Interviewer: Let's begin with the chemical problem. The target is a VanZ-like domain-containing protein from Blastocatellia, and the patch of interest mixes two characters: a greasy helical surface, and a scatter of arginines around it. A binder has to bury oily side chains without leaving all that positive charge unanswered. The sequences are as follows.
Target: MIKRTLSRNDVKNPSSAWQRLGRYGPLFFWILLIAFASTSEFSALNTSTVVRPLLLWFFPNLSEARIAAIHFLIRKTAHFTEYAVLAFLARRAFITSSNAFIQRHWFQVGVILVVIYSLLDEFHQSFEPSRTASIYDSAIDVAGGLSVLLVLKLYDKRVGRHAVQNG
Starting binder, 65 residues: DDFLDSDDRFFLELFFRAFGYFFFVVFAFPLLPGPDGPNANYYYFLVFRKFLEDVEELLREFRRR

Folding the sequences together gives this model.
């Protein structure tokens, strides 16, 4: 009896706009966040102004070459991570899509999104006078996104084989 | 009570393990001799292999649930 009452009270909270915002909002926010990071010196300036003093604080004998290498690795990791998170948020949104094609083909749609957005991101960066708009950055972006899409595809197959939906 | 969800928990576990390995590479790497050039590639490969092993472990753990 109490469970039925709680169920009806739960249905009494019809905030479908908030639920959709909770599903698509993080994806949209992350897309904007990547766009701002790619157009500004904020991430490069922040990592440079933070990474160098911290490294010298813990490892005061680090050469400038090693500091530059660590900063470069941080930047590569950031690129990979940006698109890894993008891929997860894309799948999270696509598997709840009301469009059956997108829901069924979330992996392919996700791959297209990752590739196109990475290319748009590189294209957007080419408008800045920085000559180092790098094919390496696009390759890392795609690797990050594709890696996560592949892992999540495997996750779906292995969890789905356990799932009650087979019964 | 899976609204924070098996998918979310799987990704968070994957993310924290990946972040831990990247953090380790970024900060432990300067302590190793010869971080530039071909030797750096060998260290990345070793970390990548360990990460793949963790991915398989996570897939098995979530399969058991």
């Amino acid at each position: 009896m109490i469970k039925r009452t709680l169920s009806r009270n739960d249905v009494k909270n019809p905030s479908s706009a908030w639920q959709r915002l909770g599903r698509y909002g993080p994806l949209f926010f992350w897309i904007l966040l990547i766009a701002f990071a790619s157009t500004s010196e904020f991430s490069a300036l922040n990592t440079s102004t933070v990474v160098r003093p911290l490294l010298l604080w813990f490892f005061p004998n680090l050469s400038e070459a090693r500091i530059a290498a660590i900063h470069f690795l941080i930047r590569k990791t950031a690129h990979f991570t940006e698109y890894a998170v993008l891929a997860f948020l894309a799948r999270r949104a696509f598997i709840t899509s009301s469009n059956a094609f997108i829901q069924r083909h979330w992996f392919q749609v996700g791959v297209i999104l990752v590739v196109i957005y990475s290319l748009l991101d590189e294209f957007h960066q080419s408008f800045e006078p920085s000559r180092t708009a790098s094919i390496y950055d696009s390759a890392i972006d795609v690797a990050g996104g594709l890696s996560v899409l592949l892992v999540l595809k495997l996750y779906d197959k292995r969890v789905g084989r356990h799932a009650v939906q087979n019964g | 009570d899976d609204f924070l969800d098996s998918d979310d928990r799987f990704f968070l576990e994957l993310f924290f393990r990946a972040f831990g390995y990247f953090f380790f590479v970024v900060f432990a790497f300067p302590l190793l001799p010869g971080p530039d050039g071909p030797n750096a590639n060998y260290y990345y490969f070793l970390v990548f292999r360990k990460f793949l092993e963790d991915v398989e472990e996570l897939l098995r753990e979530f399969r058991r649930r």

Designer: The greasy part includes Leu73, Ile74, Phe80, Val85 and Phe88 of the target. The charged part includes Arg66, Arg91, Arg92, Arg158 and Arg161. One caution covers everything here: nobody has tested any of this at the bench, and both the structures and the effects on binding are a model's predictions. "The parent" means the best design so far, which is now the starting binder.

Interviewer: The first mutant carries F11Y and F22G, both in the binder's first helix. What do the old residues touch, and is the pair a favourable change for binding the target?

Designer: The model can't place the parent reliably on the target, so no contact can be assigned to Phe11 or Phe22. The prediction is no, unfavourable, and the parent stays. The mutant isn't reliably placed either. Perhaps losing a whole aromatic side chain at 22 hurts, but the contacts can't confirm that.

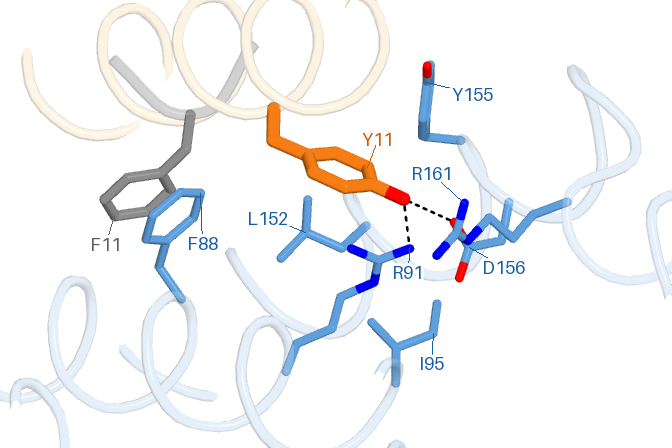
F11Y in close-up, with the old side chain gray, the new one orange and target residues including Phe88, Arg91 and Tyr155 blue. Dashes in these pictures mark polar contacts in a single prediction; the discussion ignores those that don't recur across predictions.

Interviewer: Next, F10I and V26F, again in helix 1. Will the target be bound less tightly after them?

Designer: Phe10 and Val26 have no dependable contacts in this parent. Yes, less tightly, by prediction, so the parent is kept. The new Ile10 and Phe26 have no trustworthy position. One mutation trades an aromatic ring for a branched chain and the other does roughly the reverse, and nothing in the model says which matters.

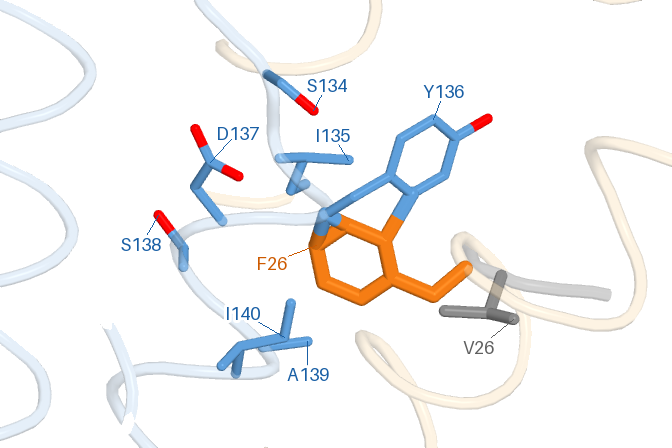
V26F in close-up, with the old binder laid onto the new pose and target residues Ser134 to Ile140 drawn.

Interviewer: Now a triple mutant: D7E and F22V in helix 1, and L59F in helix 2. Does it push the affinity up or down?

Designer: Asp7, Phe22 and Leu59 can't be tied to any target residue yet. Down, the model predicts, and the parent is unchanged. The mutant's placement is no clearer. D7E keeps the negative charge and L59F keeps an oily side chain, so simple chemistry doesn't explain the loss.

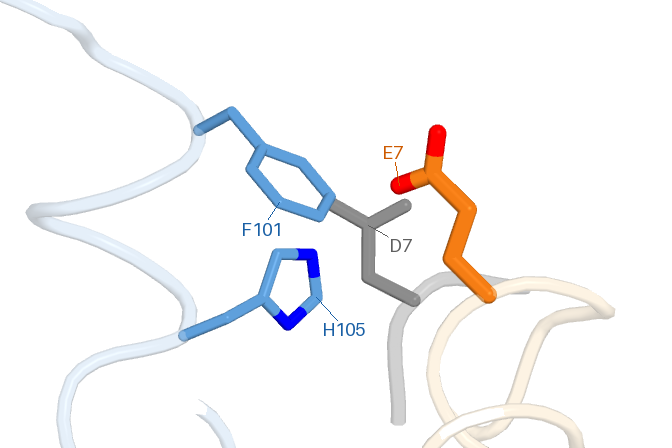
D7E in close-up, with the old binder laid onto the new pose and target residues Phe101 and His105 drawn.

Interviewer: Then D7W and F15Q in helix 1, with R63T in helix 2. Would this mutant bind better or worse than the parent?

Designer: The parent gives no reliable contacts for Asp7, Phe15 or Arg63. Worse than the parent, according to the prediction, so it isn't carried forward. The new residues can't be placed with confidence. D7W removes an acid and F15Q swaps an aromatic ring for a polar amide. Either might cost something on a greasy, arginine-rich surface, but the three aren't separated.

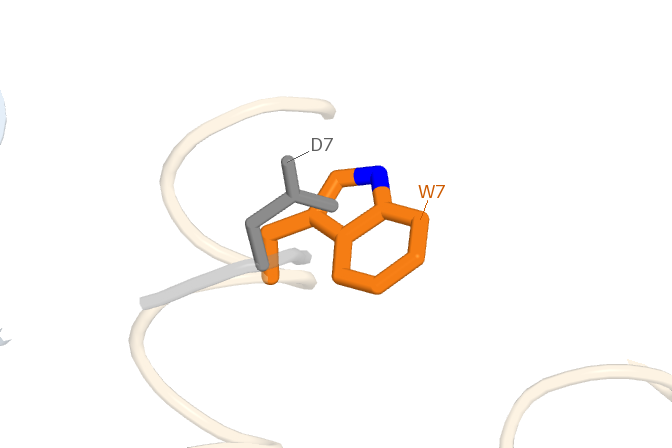
D7W in close-up, with the old binder laid onto the new pose and no target residue close enough to be drawn.

Interviewer: The next mutant has L31F, at the end of helix 1, and E56Q in helix 2. Does it compromise binding relative to the parent?

Designer: What Leu31 and Glu56 touch is still unknown. Yes, it is predicted to compromise binding, and the parent remains. No dependable contacts appear afterwards. E56Q does erase a negative charge, which could matter near arginines, though that is only a guess here.

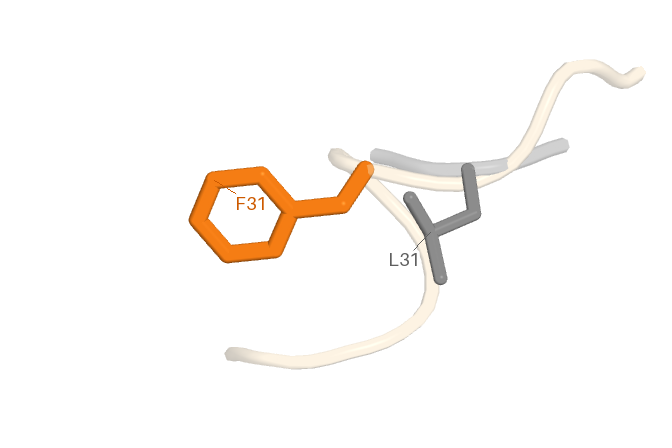
L31F in close-up, with the old binder laid onto the new pose and no target residue close enough to be drawn.

Interviewer: D7E returns, this time with L31M. Tell me whether that leaves the binder binding better or worse than the parent.

Designer: As before, neither Asp7 nor Leu31 has a contact we can trust. Worse, by prediction, and the parent stands. Both replacements are conservative, one acid for another and one oily chain for another. With no reliable placement, the contacts offer no explanation.

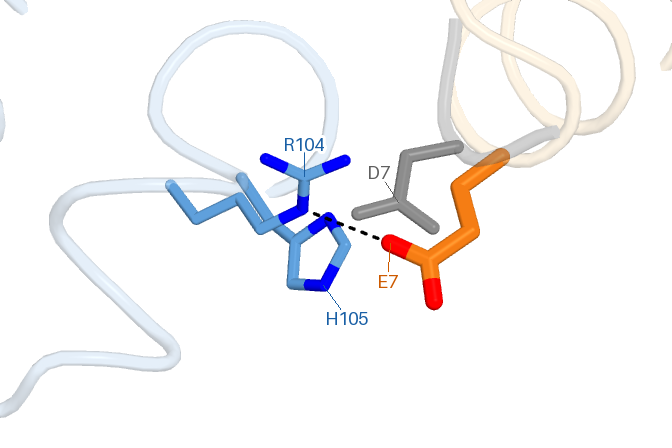
D7E in close-up, with the old binder laid onto the new pose and target residues Arg104 and His105 drawn.

Interviewer: Position 7 again: D7Q, paired with V55L in helix 2. Is that favourable for binding?

Designer: Asp7 and Val55 start without assignable contacts. No, the prediction is unfavourable, so the parent is retained. Gln7 and Leu55 can't be located reliably. Glutamine lacks aspartate's charge, a plausible cost beside arginines, but V55L may share the blame.

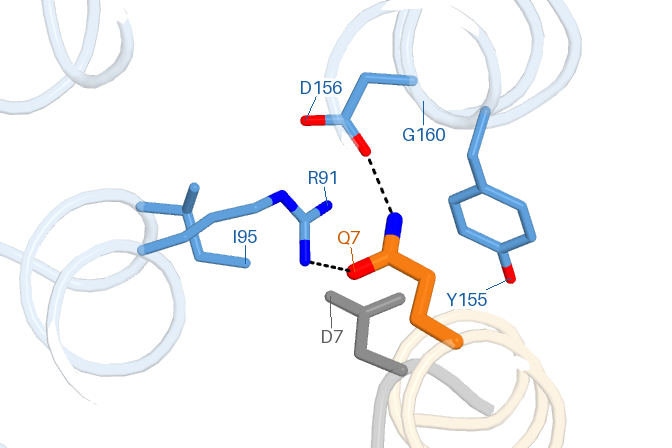
D7Q in close-up, with target residues Arg91, Ile95, Tyr155, Asp156 and Gly160 drawn.

Interviewer: Now S6R near the start of helix 1, P30V near its end, and P33E in the loop that follows. Will the target be bound less tightly?

Designer: Ser6, Pro30 and Pro33 have no reliable contacts beforehand. No, far more tightly, the model predicts, and this mutant becomes the parent. The binder now has a confident placement. Arg6 hydrogen-bonds to Tyr155 and, through its side chain, to the backbone of Gly160. Val30 packs against Phe59, and the backbone of Glu33 hydrogen-bonds to Arg66. Together these plausibly anchor both ends of helix 1, but the three mutations arrive together, so none earns the credit alone.

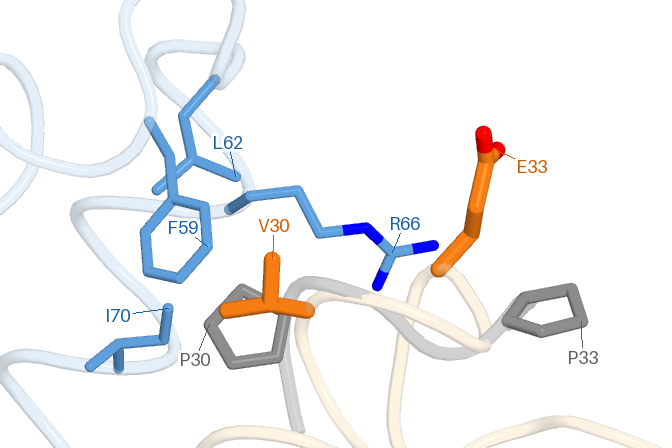
P30V and P33E in close-up, with target residues Phe59, Leu62, Arg66 and Ile70 drawn.

Interviewer: With contacts to discuss at last, take F15R and F22H in helix 1. Up or down for affinity?

Designer: In the new parent, Phe15 packs against Thr81, while Phe22 sits against Leu73, Ile74 and Thr77. Down, and by a large margin in the prediction, so the parent is kept. The confident placement disappears. The likely reason is that polar or charged groups suit this greasy strip poorly, though the pair doesn't show which change does more harm.

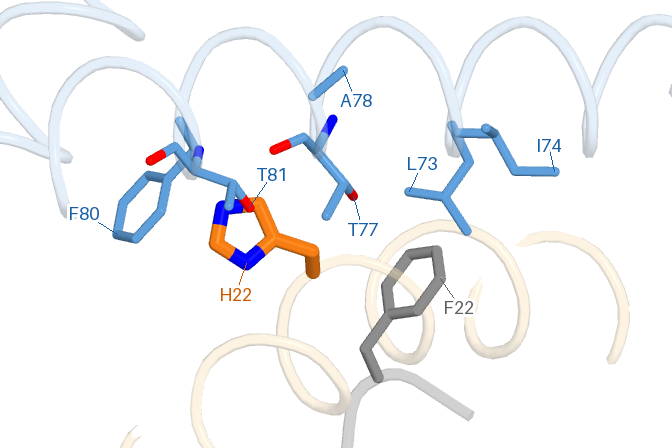
F22H in close-up, with the variant laid onto the earlier design's pose and target residues including Leu73, Ile74 and Thr77 drawn.

Interviewer: A18M and F29P, both in helix 1. Better or worse than the parent?

Designer: Ala18 has no steady target contact, and Phe29 only grazes Arg66. Better than the parent, by prediction, and it becomes the new parent. Met18 now packs against Phe80 and Ala84, and Pro29 against Arg66, Ala69, Ile70 and Leu73. Phe15 adds Val85, while Phe22 gives up Leu73 for Phe80. The price is both of Arg6's hydrogen bonds. Extra oily contact probably outweighs them, but the two mutations aren't separated.

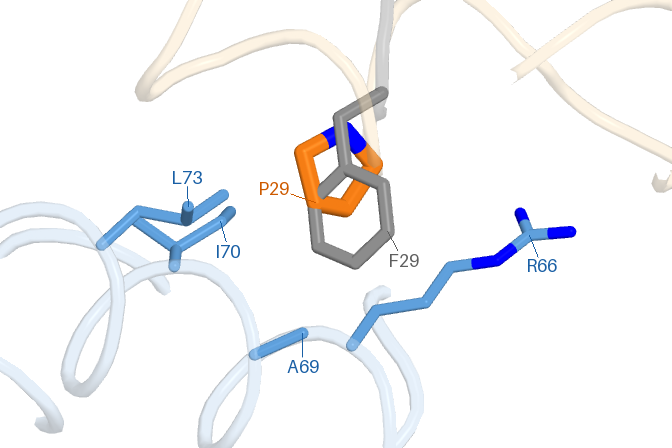
F29P in close-up, with target residues Arg66, Ala69, Ile70 and Leu73 drawn.

Interviewer: Next, F10Q and V25G in helix 1. Does this compromise binding?

Designer: Phe10 packs against Val151, Leu152 and Tyr155; Val25 makes only marginal contact with Leu73 and Thr77. Yes, it is predicted to compromise binding severely, and the parent stays. No confident placement survives. Phe10 has more to lose, since a polar amide is a poor substitute for a buried ring, but V25G could contribute too.

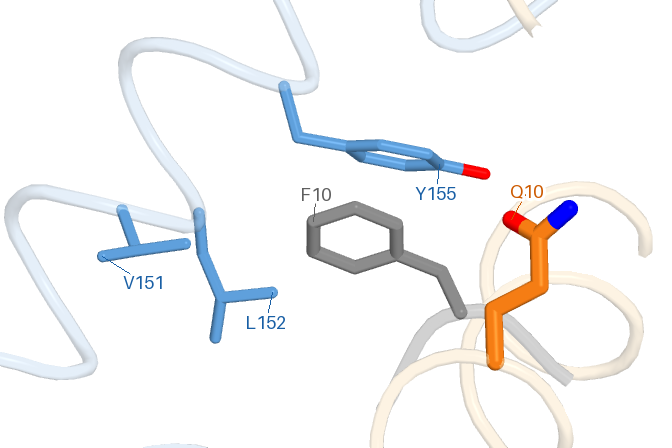
F10Q in close-up, with the variant laid onto the earlier design's pose and target residues Val151, Leu152 and Tyr155 drawn.

Interviewer: F11Y comes back, now with E33L in the loop. Does it leave the binder better or worse?

Designer: Phe11 packs against Val85, Phe88 and Val148, and Glu33 lies at the edge of Arg66. Far worse, the model predicts, so the parent is unchanged. The confident placement is lost. Tyrosine brings a polar hydroxyl to an oily pocket, which may be the trouble; E33L also removes an acid near an arginine.

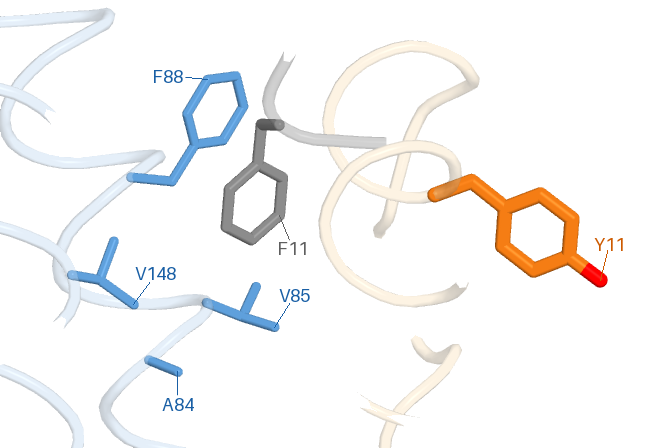
F11Y in close-up, with the variant laid onto the earlier design's pose and target residues Ala84, Val85, Phe88 and Val148 drawn.

Interviewer: Another triple: P29F in helix 1, L32F in the loop and R63E in helix 2. Favourable?

Designer: Pro29 packs against Arg66, Ala69, Ile70 and Leu73, Leu32 just reaches Arg66, and Arg63 lies against Arg158, a like charge. No, predicted unfavourable, and the parent stands. Glu63 does gain a salt bridge with Arg158, and Arg6 recovers its bonds to Tyr155 and Gly160. But Phe29 and Phe32 hold no steady contact, and Val30 loses Phe59. Those losses around the end of helix 1 probably outweigh the gains.

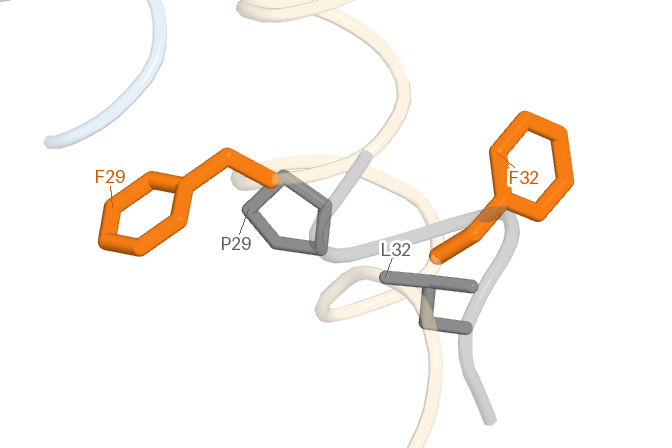
P29F and L32F in close-up, with the old binder laid onto the new pose and no target residue close enough to be drawn.

Interviewer: F15K in helix 1 with V55L in helix 2. Is the target bound less tightly?

Designer: Phe15 packs against Thr81 and Val85, and Val55 against Val151. Yes, much less tightly in the prediction, so the parent is kept. Neither new residue can be placed confidently. A charged lysine in a greasy spot is the likelier culprit, but V55L isn't cleared.

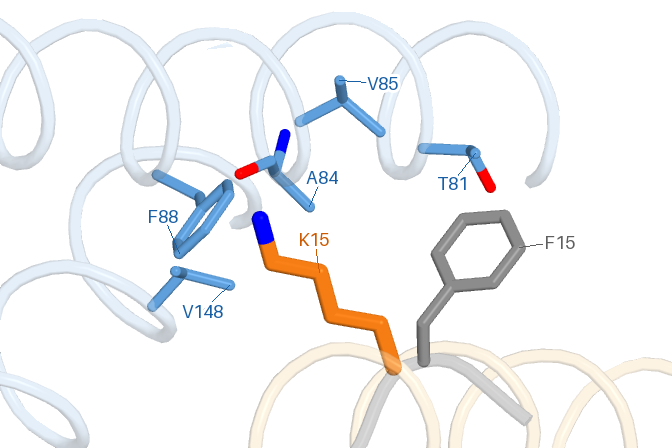
F15K in close-up, with the variant laid onto the earlier design's pose and target residues including Thr81, Val85 and Phe88 drawn.

Interviewer: In helix 2, E56Q and L59N. Up or down?

Designer: Glu56 forms a salt bridge with Arg158, and Leu59 packs against Leu154 and Tyr155. Down, far down by prediction, and the parent remains. The confident placement goes. One mutation removes the charge that pairs with Arg158, the other puts a polar group where an oily one sat. Both plausibly hurt, in unknown proportion.

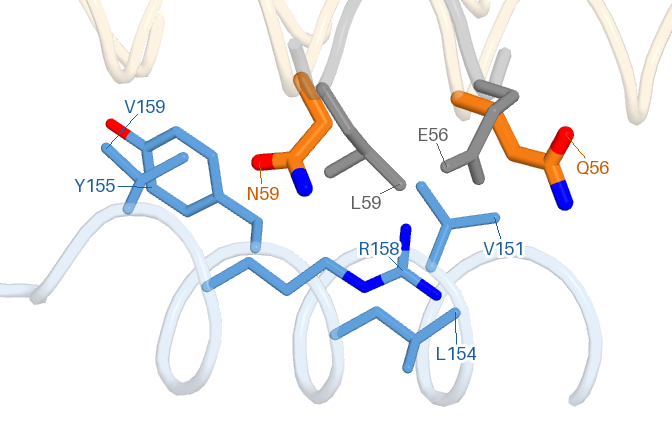
L59N and E56Q in close-up, with the variant laid onto the earlier design's pose and target residues including Leu154, Tyr155 and Arg158 drawn.

Interviewer: F3D, near the start of helix 1, with V26F further along. Better or worse than the parent?

Designer: Phe3 has no steady contact, while Val26 packs against Leu73, Ile74 and Thr77. Worse, the model predicts, so the parent isn't replaced. Yet Asp3 reaches Arg161 and its side chain hydrogen-bonds to the backbone of His162, and Phe26 keeps all three of Val26's neighbours. The contacts don't explain the loss.

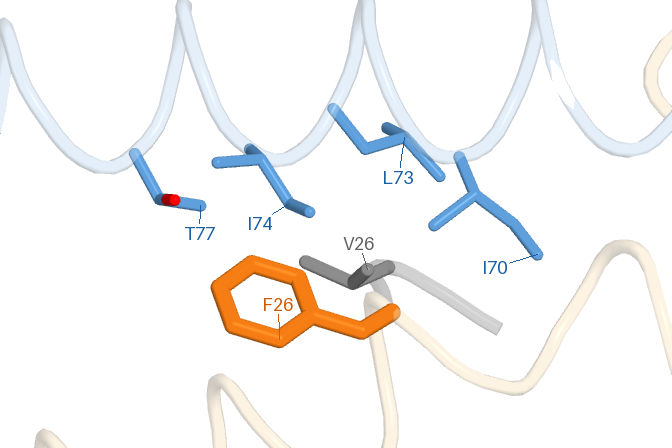
V26F in close-up, with target residues Ile70, Leu73, Ile74 and Thr77 drawn.

Interviewer: And F3D with R63E instead. Does that compromise binding?

Designer: Phe3 is still without a steady contact, and Arg63 still lies against Arg158. No, it's a predicted improvement, and this mutant becomes the parent. Asp3 packs against Arg161 and His162 and hydrogen-bonds to His162's side chain and backbone. Glu63 forms a salt bridge with Arg158. Arg6 regains Tyr155 and Gly160, and Asp7 pairs with Arg161. Acids facing a basic rim are the likely reason, but the credit is shared.

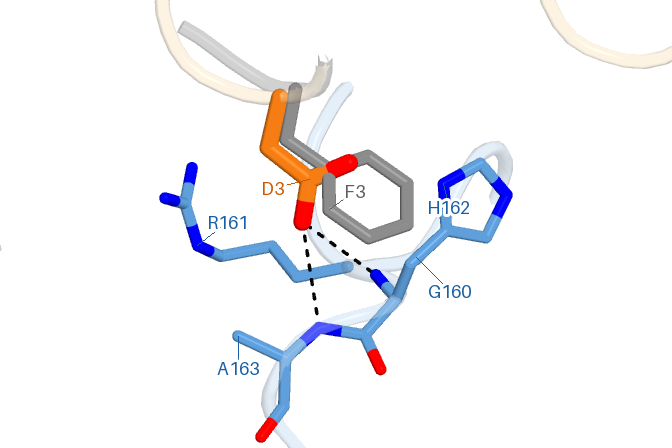
F3D in close-up, with target residues Gly160, Arg161, His162 and Ala163 drawn.

Interviewer: So which design finishes on top?

Designer: That last mutant, predicted to bind far better than the starting binder. It carries F3D, S6R, A18M, F29P, P30V, P33E and R63E.
Final binder: DDDLDRDDRFFLELFFRMFGYFFFVVFAPVLLEGPDGPNANYYYFLVFRKFLEDVEELLREFERR

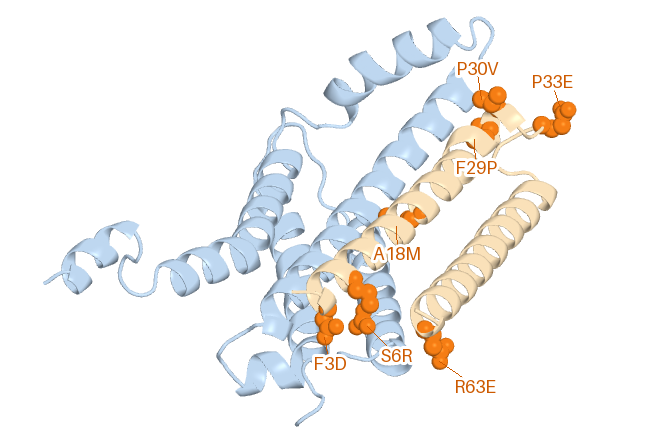
The whole final complex, with the target pale blue, the binder pale orange and the side chains that differ from the start shown as orange spheres.

Interviewer: What does this target want from a binder, then?

Designer: The predictions favor an oily stripe along helix 1. Phe10, Phe11, Phe15 and Phe22 carry it, and every replacement tried at those positions scores worse, though always alongside another mutation. Polar or charged groups look especially risky there, and even tyrosine at 11 falls short twice. Met18 adds to the stripe. Near the helix end, Pro29 and Val30 pack well, and returning 29 to phenylalanine coincides with a loss. Val26 is best left alone, since phenylalanine there does worse in both pairings.

Around that stripe, the arginines call for acids: Asp3 and Asp7 near Arg161, Asp8 by Arg92, and Glu56 and Glu63 by Arg158. Asp7 also pairs with Arg91, and no substitute tried for it helps, not even glutamate. Arg6 is the useful exception, a positive residue that hydrogen-bonds to Tyr155 and Gly160. In helix 2, Val55 and Leu59 supply oily contact, and neither gains from the changes tried.

What to avoid is polarity in the greasy stripe, loss of the acids that face arginines, and more positive charge near Arg158, where the binder's Arg60 already sits close. Since nearly every lesson comes from combined mutations, single changes would be the way to test them.